The nanobody in this study covered a mostly helical surface on its target, a DUF721 domain-containing protein. Two stretches of the target chain formed that surface, bringing valines and other hydrophobic side chains together with polar and charged neighbours.

Target sequence: MSRTNDKTLKEALEQMLKAYKLKNKYDETFAVSSWEEVVGKAVANRTKEIYISNKKLFVRIESSVVKNQLVIMRSQILQSLNEKAGAIVVEEIVFL

Starting nanobody: EVQLVESGGGLVQAGGSLRLSCVASGIPFEDFFLAWYRQPPGNERDWVATIFGFIYALADSVKGRFTVSRDNAKNTLYLQMNSLEPEDTATYYCWDLLDDIWGQGTLVTVSS

In silico complex, binder last:
């Protein structure tokens, strides 16, 4: 009764936390996979490395011209990636 | 050979509107990295708008008055200019940042 409710609540909380963590990873993966659509083929072709960690988007851009423009537009890029993911998965861009 | 050709400039009264076009050729349109710049008489070129993929931005001085768009089927970048002011008078250039190619420009004159 009370012990049963406590165990069920603990199990429900653990499942919610697991689902939340899995959803966060899914959202991050989807955001990264949307990169070319968001920034276009020209930018995507010059992107050597891209991943999300701790709500930071890490990108390695082969061209300094492209990199400089991404710096200027970073807020709009972040907004578009989060919109594609349907969640706030990135809050900052780090250029490697 | 990469080419950019601007058009649509002219003389317009303050408060009026113009639409500029930049036709890009020589490579597939999706491979261009395009921006609008303008050069007021006797001054340096100033950034107006940039577009790549779904990302576009406008200079603060033109927000709410200008919009940028493109038509991939026509290989054309557009700049819609509304509520024009005399300080918008400039030669407007289309720039391909990746090939460092500028168009010849189109003159916009806004009279008060």
């Amino acid at each position: 009764m009370s012990r049963t409710n406590d165990k069920t609540l603990k199990e429900a909380l653990e499942q919610m936390l697991k689902a939340y963590k899995l959803k966060n990873k899914y959202d991050e993966t989807f955001a990264v996979s949307s990169w070319e659509e968001v920034v276009g083929k020209a930018v995507a072709n010059r992107t050597k490395e891209i991943y999300i960690s701790n709500k930071k988007l890490f990108v390695r851009i082969e061209s300094s011209v492209v990199k400089n423009q991404l710096v200027i537009m970073r807020s709009q890029i972040l907004q578009s990636l989060n919109e594609k993911a349907g969640a706030i998965v990135v809050e900052e861009i780090v250029f490697l | 050979e990469v080419q950019l050709v601007e058009s649509g400039g002219g003389l317009v009264q303050a408060g009026g509107s113009l639409r500029l076009s930049c036709v890009a050729s020589g490579i597939p349109f999706e491979d261009f990295f395009l921006a609008w710049y303008r050069q007021p008489p006797g001054n340096e070129r100033d950034w107006v708008a940039t577009i790549f993929g779904f990302i576009y931005a406008l200079a603060d001085s033109v927000k709410g008055r200008f919009t940028v768009s493109r038509d991939n089927a026509k290989n054309t970048l557009y700049l819609q200019m509304n509520s024009l002011e005399p300080e918008d008078t400039a030669t407007y250039y289309c720039w391909d940042l990746l090939d460092d190619i500028w168009g010849q420009g189109t003159l916009v004159t806004v009279s008060s």

The structures were all predicted, and every verdict on binding came from scoring those modelled interfaces rather than from measurement. Residues are numbered sequentially along each chain, not by an antibody scheme.

At the start, the binder's CDR2 loop lay across target residues V38, V39, M73 and I77. CDR1 reached the target's K41, V43 and Q69, while CDR3 met its R46, V65 and Q69. Each variant was made from the running best and compared with it.

## Variant 1: Y56F and A57L

In CDR2, binder Y56 only grazed the target's Q76, and A57 rested on target M73. With both replaced, the variant scored far below the starting design. Its pose was too uncertain to read contacts from. A branched leucine may have fitted poorly against M73, but the pair could not separate that effect from the loss of the tyrosine hydroxyl.

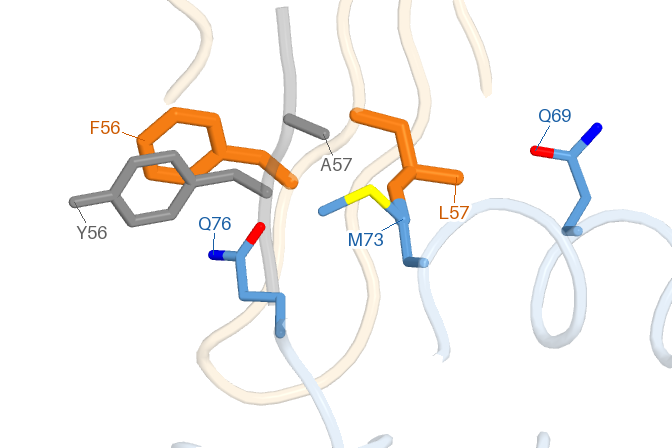
Y56F and A57L near target Q69, M73 and Q76, with old side chains in gray, new ones in orange and target residues in blue. Dashes in these pictures mark polar contacts in a single prediction; the text follows the consensus of the predictions, so the two can differ.

## Variant 2: I55M and L97T

Binder I55 in CDR2 lay against target V38, M73, Q76 and I77, while L97 in CDR3 touched target V65 and Q69. Predicted binding was reduced, and no reliable pose emerged. Methionine is more flexible than isoleucine, and threonine is smaller and more polar than leucine, so either could have loosened a hydrophobic contact.

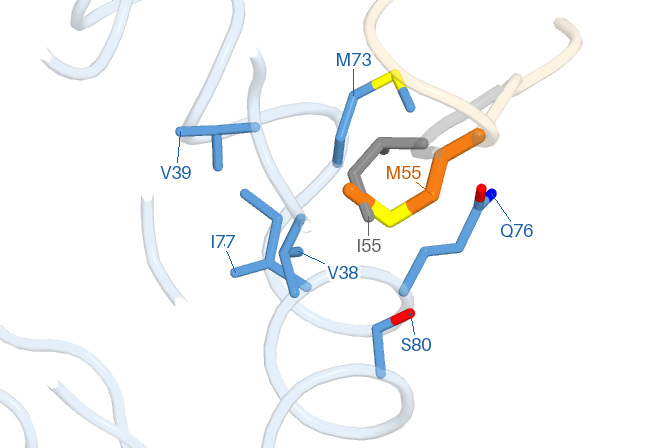
I55M beside target V38, M73, Q76 and I77.

## Variant 3: F52K and Y56N

The ring of binder F52 sat among target V39, V43, L70, M73 and I77, whereas Y56 was at the margin, near target Q76. This pair was far inferior by the score, and the nanobody could not be placed with confidence. Burying a lysine's charge among hydrophobic side chains is costly, which made F52K the likelier cause, though it was not tested alone.

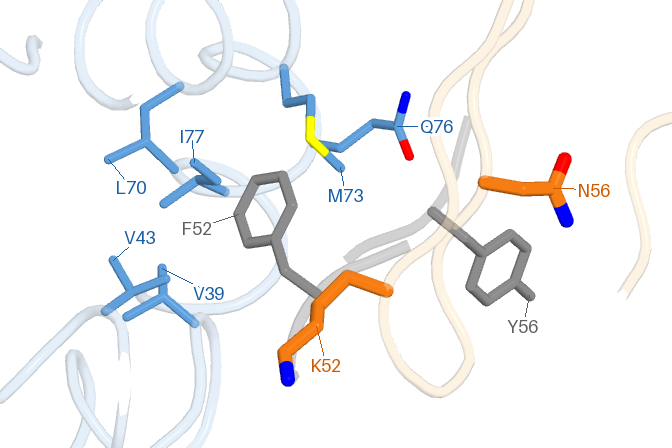
F52K and Y56N with target V39, V43, L70, M73, Q76 and I77.

## Variant 4: I55L

Binder I55, which touched target V38, M73, Q76 and I77, was exchanged for its isomer. Predicted binding was essentially unchanged, so the starting design stayed the running best. Leucine kept only the M73 contact. Binder F52 also lost touch with target V43, and binder F54 lost its backbone hydrogen bond to target V38. These losses did not explain the steady score.

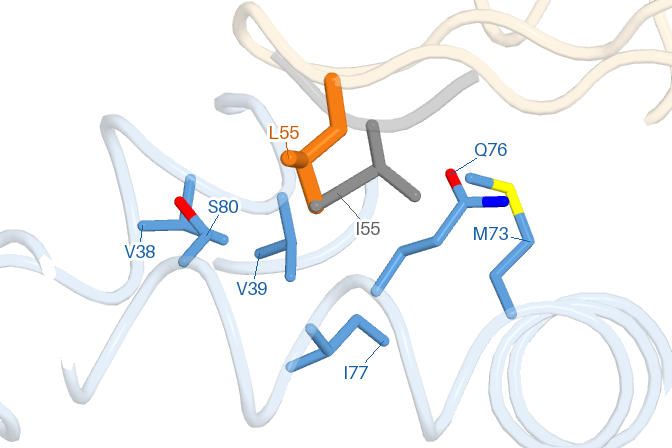
I55L near target V38, M73, Q76 and I77.

## Variant 5: Y56T

A small polar side chain replaced binder Y56, which had only skimmed target Q76. The variant scored about level with the running best and was not kept. The backbone of T56 formed a hydrogen bond to Q76, and binder F54 gained a contact with target K84. The tyrosine ring apparently contributed little.

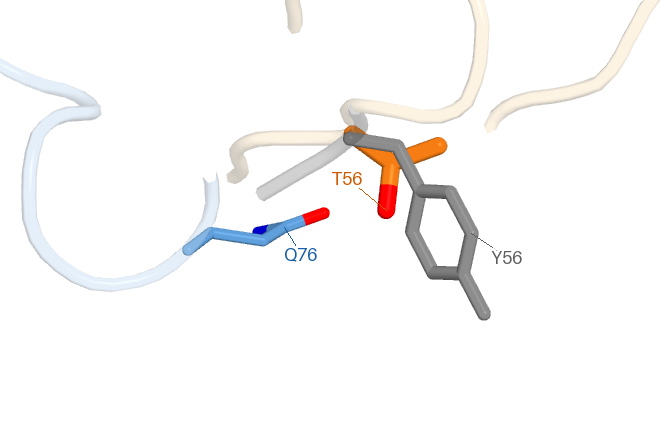
Y56T beside target Q76.

## Variant 6: F52Y and G53R

Binder F52 occupied the hydrophobic patch around target V39 and M73, and its neighbour G53 passed lightly over target E37 to G40. Predicted binding was greatly reduced, with no dependable pose. The patch may have lacked a partner for the tyrosine hydroxyl, or arginine may have been too large for the glycine's place.

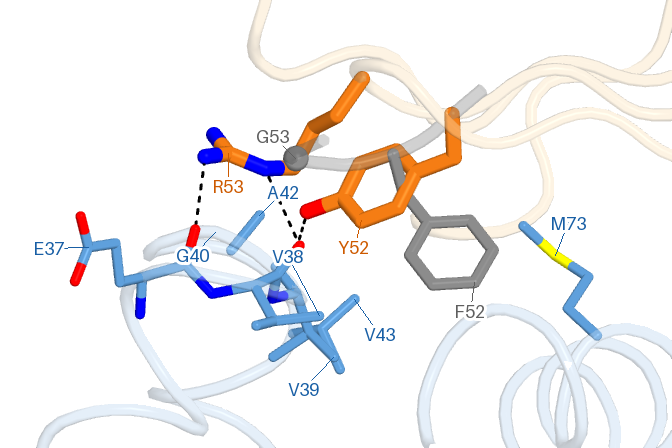
F52Y and G53R with target E37 to G40, V43 and M73.

## Variant 7: G53L

Here binder G53, in faint contact with target E37 to G40, was changed on its own. The score fell far below that of the running best, and the model settled on no trustworthy arrangement. A glycine with few contacts does not necessarily have much room beside it. Leucine probably reached too far toward the target backbone.

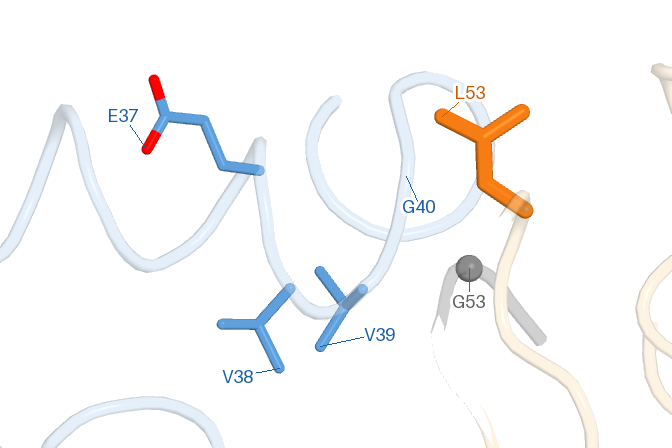
G53L next to target E37, V38, V39 and G40.

## Variant 8: G53F and Y56L

Both binder residues had been marginal contacts, G53 with target E37 to G40 and Y56 with target Q76. The variant proved far inferior by the score, and its placement was uncertain. Since leucine alone at position 53 had been enough to cause a large drop, crowding by phenylalanine was a plausible reason, although Y56L could have contributed.

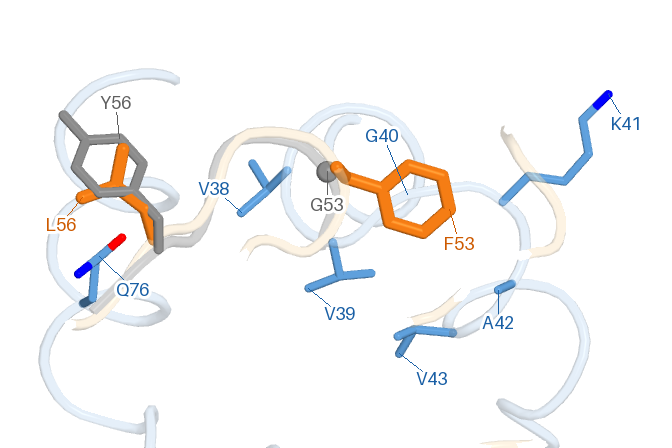
G53F and Y56L laid onto the earlier design's pose, with target V38 to V43 and Q76.

## Variant 9: F32R

In CDR1, binder F32 just brushed target A42. Arginine reduced predicted binding and left the pose unresolved. So light a contact did not account for the result, but the phenylalanine may have helped to hold its own loop in shape.

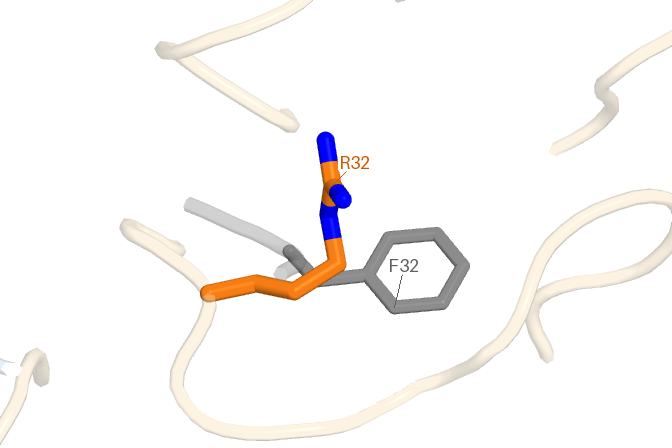
F32R, with no target residue close enough to be drawn.

## Variant 10: F52L and D100E

Binder F52 touched target V39, V43, L70, M73 and I77, while D100 in CDR3 had no consistent partner. Predicted binding improved, and this variant became the running best with both substitutions.

L52 touched only target V39 and I77, and E100 still had no stable contact. However, the binder's framework became engaged: Y37 hydrogen-bonded to target Q69, W47 met target I72, and W95 met target V65. Meanwhile, binder E30 lost its salt bridge to target K41, and binder F54 left target E37. A smaller hydrophobic residue at 52 may have let the nanobody settle differently, though neither substitution was isolated.

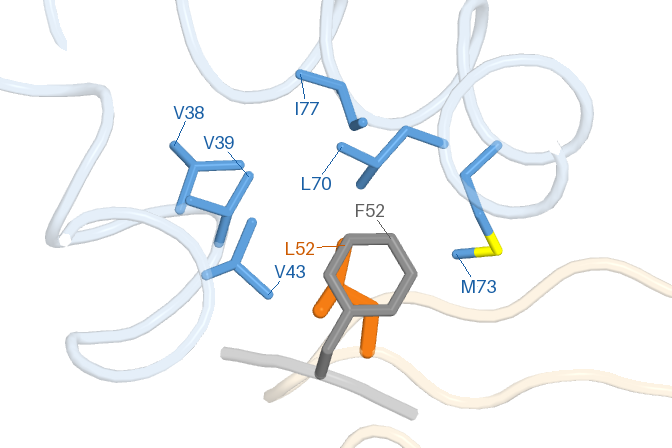
F52L among target V39, V43, L70, M73 and I77.

## Variant 11: L98F

Binder L98 in CDR3 leaned against target R46. With phenylalanine there, the design scored below the running best. The ring touched target A42, V43 and V66 as well as R46, so the contacts alone did not explain the decline. Its rigid bulk may have strained the fit.

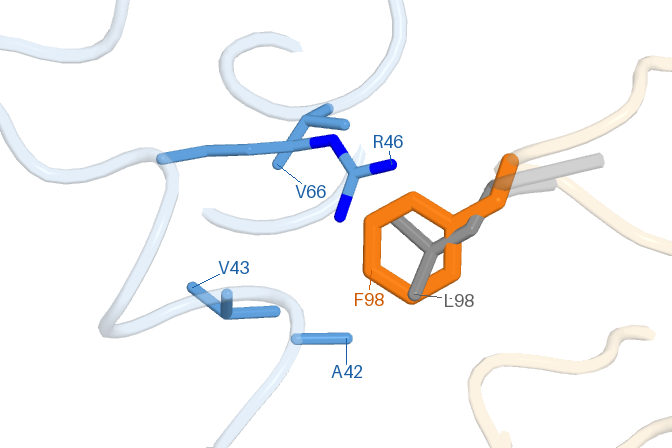
L98F with target A42, V43, R46 and V66.

## Variant 12: Y56F

This substitution removed only the hydroxyl of binder Y56, which now skimmed target M73 and Q76. The score hardly moved, and tyrosine was retained. Phenylalanine made the same faint contacts. In hindsight this pointed to A57L as the problem in variant 1, although the surrounding design had since changed.

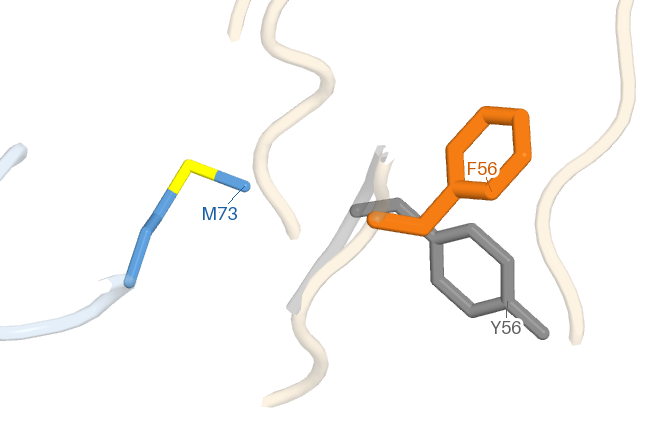
Y56F beside target M73.

## Variant 13: I55V and Y56Q

Binder I55 lay against target M73, Q76 and I77, with Y56 at the edge of the same area. Predicted binding stayed much the same, and neither change was carried forward. Valine preserved the isoleucine's contacts, and glutamine remained peripheral. Elsewhere, binder L52 traded target I77 for V43, and binder Y37 lost its hydrogen bond to target Q69, while binder T50 gained contact with Q69 and binder E30 with target K41. These shifts may have cancelled out.

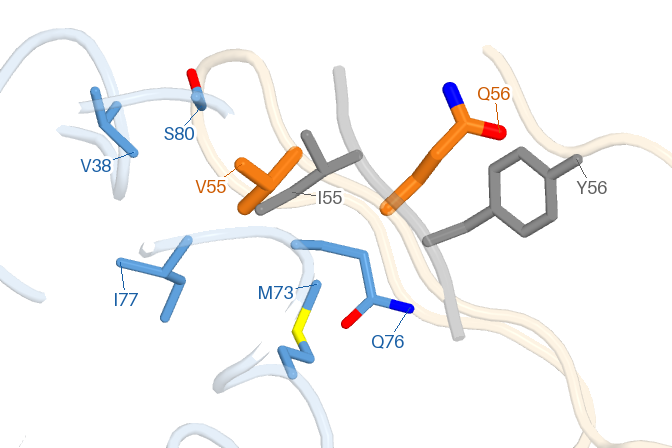
I55V and Y56Q near target M73, Q76 and I77.

## Variant 14: A57P

Binder A57 was now touching target M73 and Q76. Proline was neither superior nor inferior by the score to any real degree, so alanine stayed. P57 kept both contacts, suggesting that the loop could accept its constrained backbone. Binder I55 lost target M73 and Q76, perhaps offset by binder W47, L52 and F54 reaching target M73, L70 and E37, respectively.

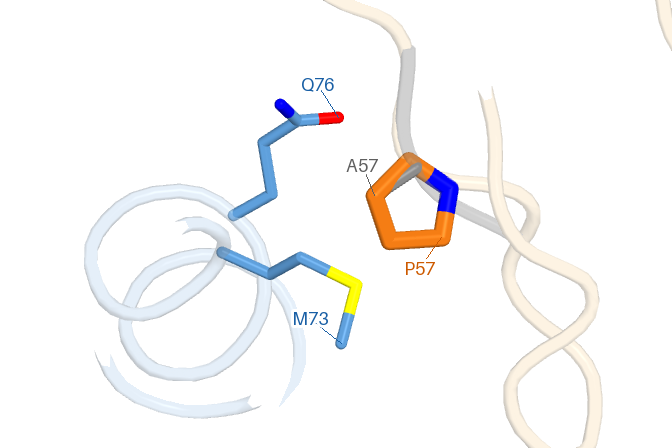
A57P with target M73 and Q76, the old binder laid onto the new pose.

## Variant 15: I55L and A57S

Binder I55 and A57 both contacted target M73 and Q76, and I55 also reached target I77. The pair left predicted binding about where it was and was not adopted. L55 shifted along the target helix to Q76, I77 and S80, while S57 touched only M73. Such conservative changes seemed to redistribute contacts without adding much.

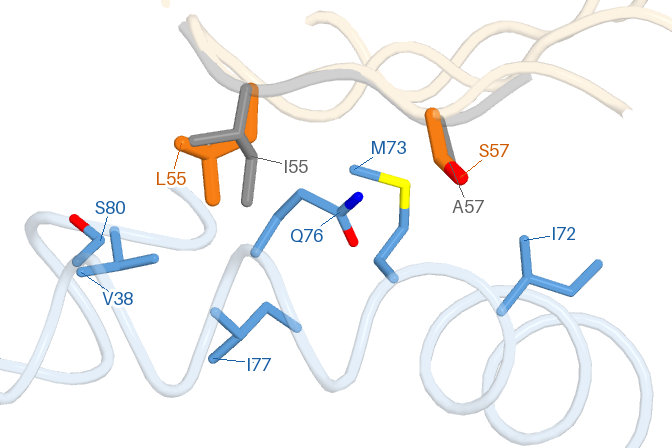
I55L and A57S with target M73, Q76, I77 and S80.

## Variant 16: G53T

In the running best, binder G53 had no lasting contact with the target. Threonine was superior by the score and was carried forward. It hydrogen-bonded to the backbone of target V38 and nestled against target V39. Unlike leucine, phenylalanine or arginine, threonine is compact and has a hydroxyl close to its main chain, which probably suited this narrow space. The larger residues had been tried before variant 10, however, so the settings differed.

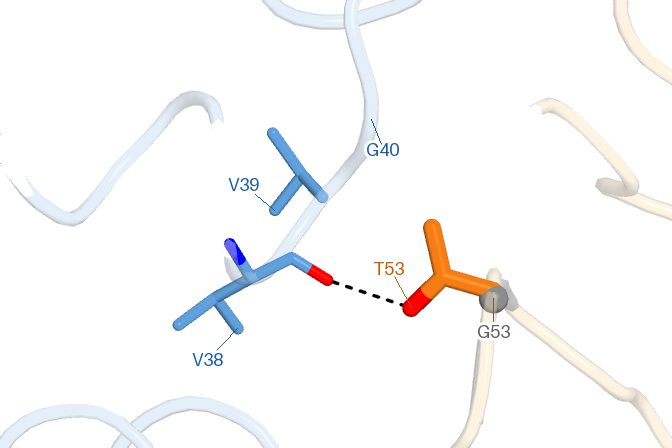
G53T beside target V38, V39 and G40.

## Variant 17: I55L and A57K

Binder I55 touched target M73, Q76 and I77, and A57 touched M73 alone. This combination scored above the running best and replaced it. L55 again lay along target Q76, I77 and S80. K57 stretched across target I72, M73 and Q76 and hydrogen-bonded to the backbone of I72.

Because I55L had been neutral in earlier settings, lysine was the likelier source of the gain, though it was never tried alone. Its unbranched chain can cover hydrophobic surface and still present a hydrogen-bond donor, which the leucine at 57 in variant 1 could not do.

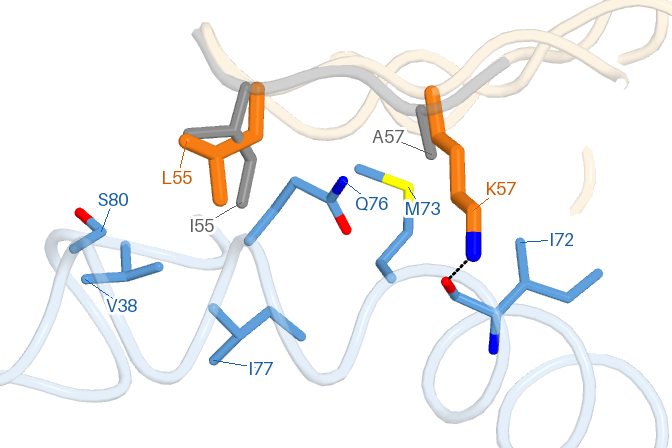
I55L and A57K with target I72, M73, Q76, I77 and S80.

## Variant 18: L97V

By this stage, binder L97 touched only target Q69. Shortening it to valine improved predicted binding, giving a new running best. V97 contacted target V66 as well as Q69, and binder E100 now reached target V65. The shorter side chain probably let CDR3 sit closer to the helix while staying nonpolar, unlike the similarly sized threonine in variant 2.

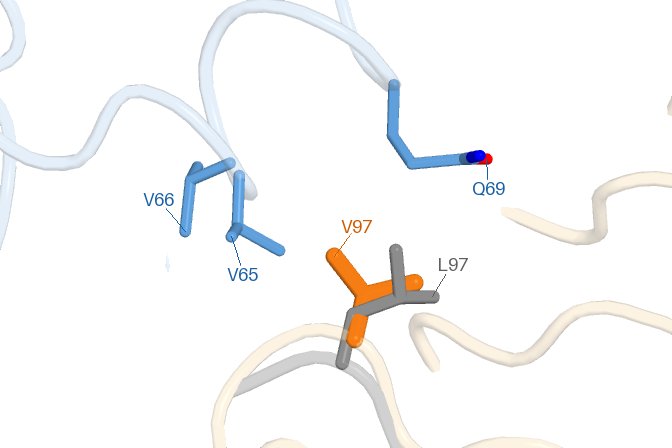
L97V with target V65, V66 and Q69.

## Variant 19: F33Y and L52Y

Binder F33 in CDR1 lay against target V43, Q69 and L70, and L52 against target V39, M73 and I77. With tyrosine at both, the design scored far below the running best and was dropped.

Y33 hydrogen-bonded to the backbone of target V39 and G40 and touched V39 and V43, but left Q69 and L70. Y52 lost target I77. Binder D31 also lost its hydrogen bond to the target K41 backbone and its contact with A42, and binder L55 left target S80. Accommodating the hydroxyls and added bulk may have displaced both loops, though the blame could not be divided.

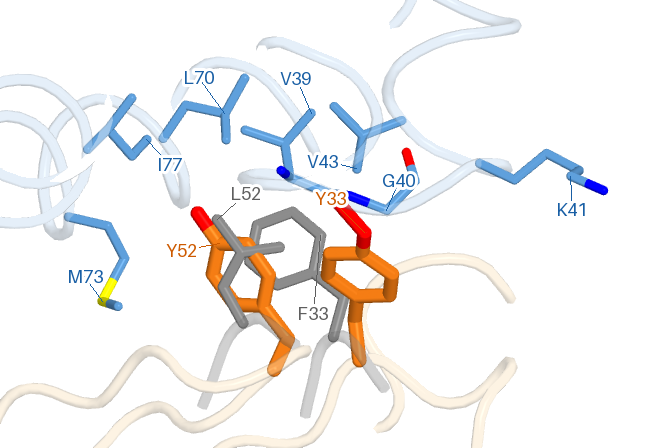
F33Y and L52Y with target V39, G40, V43, L70, M73 and I77.

## The overall best

Variant 18 was the best design, carrying F52L, G53T, I55L, A57K, L97V and D100E. It scored far above the start, and its interface was predicted with confidence.

Final nanobody: EVQLVESGGGLVQAGGSLRLSCVASGIPFEDFFLAWYRQPPGNERDWVATILTFLYKLADSVKGRFTVSRDNAKNTLYLQMNSLEPEDTATYYCWDVLDEIWGQGTLVTVSS

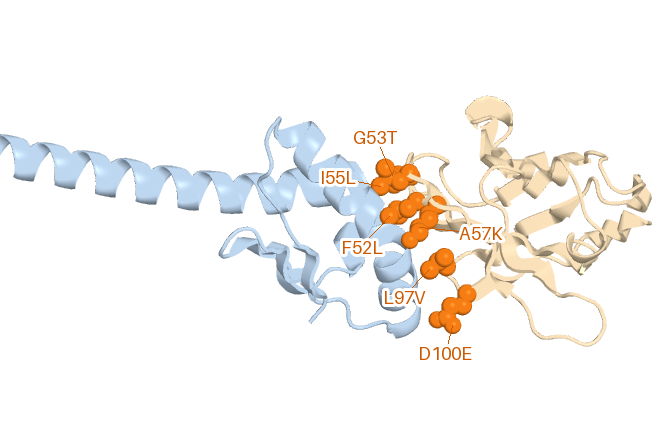
The whole final complex, with the target in pale blue, the binder in pale orange and side chains that differ from the start as orange spheres.

## What this target wants from a binder

The predictions favored hydrophobic side chains over the target's V39, V43, L70, M73 and I77, supplied by binder F33 and L52. Beside them, they favored a compact hydrogen-bond donor at binder position 53, aimed at the target V38 backbone. Binder position 55 accepted isoleucine, leucine or valine, while 57 did best with a lysine reaching the target I72 backbone. Position 56 tolerated varied side chains.

In CDR3, the models preferred valine at 97, against target V66 and Q69, and leucine over phenylalanine at 98, near target R46. Target Q69 was a polar anchor, hydrogen-bonded by binder Y37 and T50, with binder W47 and W95 covering the nearby helix.

The predictions argued against bulky residues at binder position 53 and arginine at 32. On the weaker evidence of paired substitutions, they also disfavored lysine or tyrosine at 52, tyrosine at 33 and leucine at 57. Extra contacts did not reliably raise the score, and a close fit appeared to matter more than a larger side chain.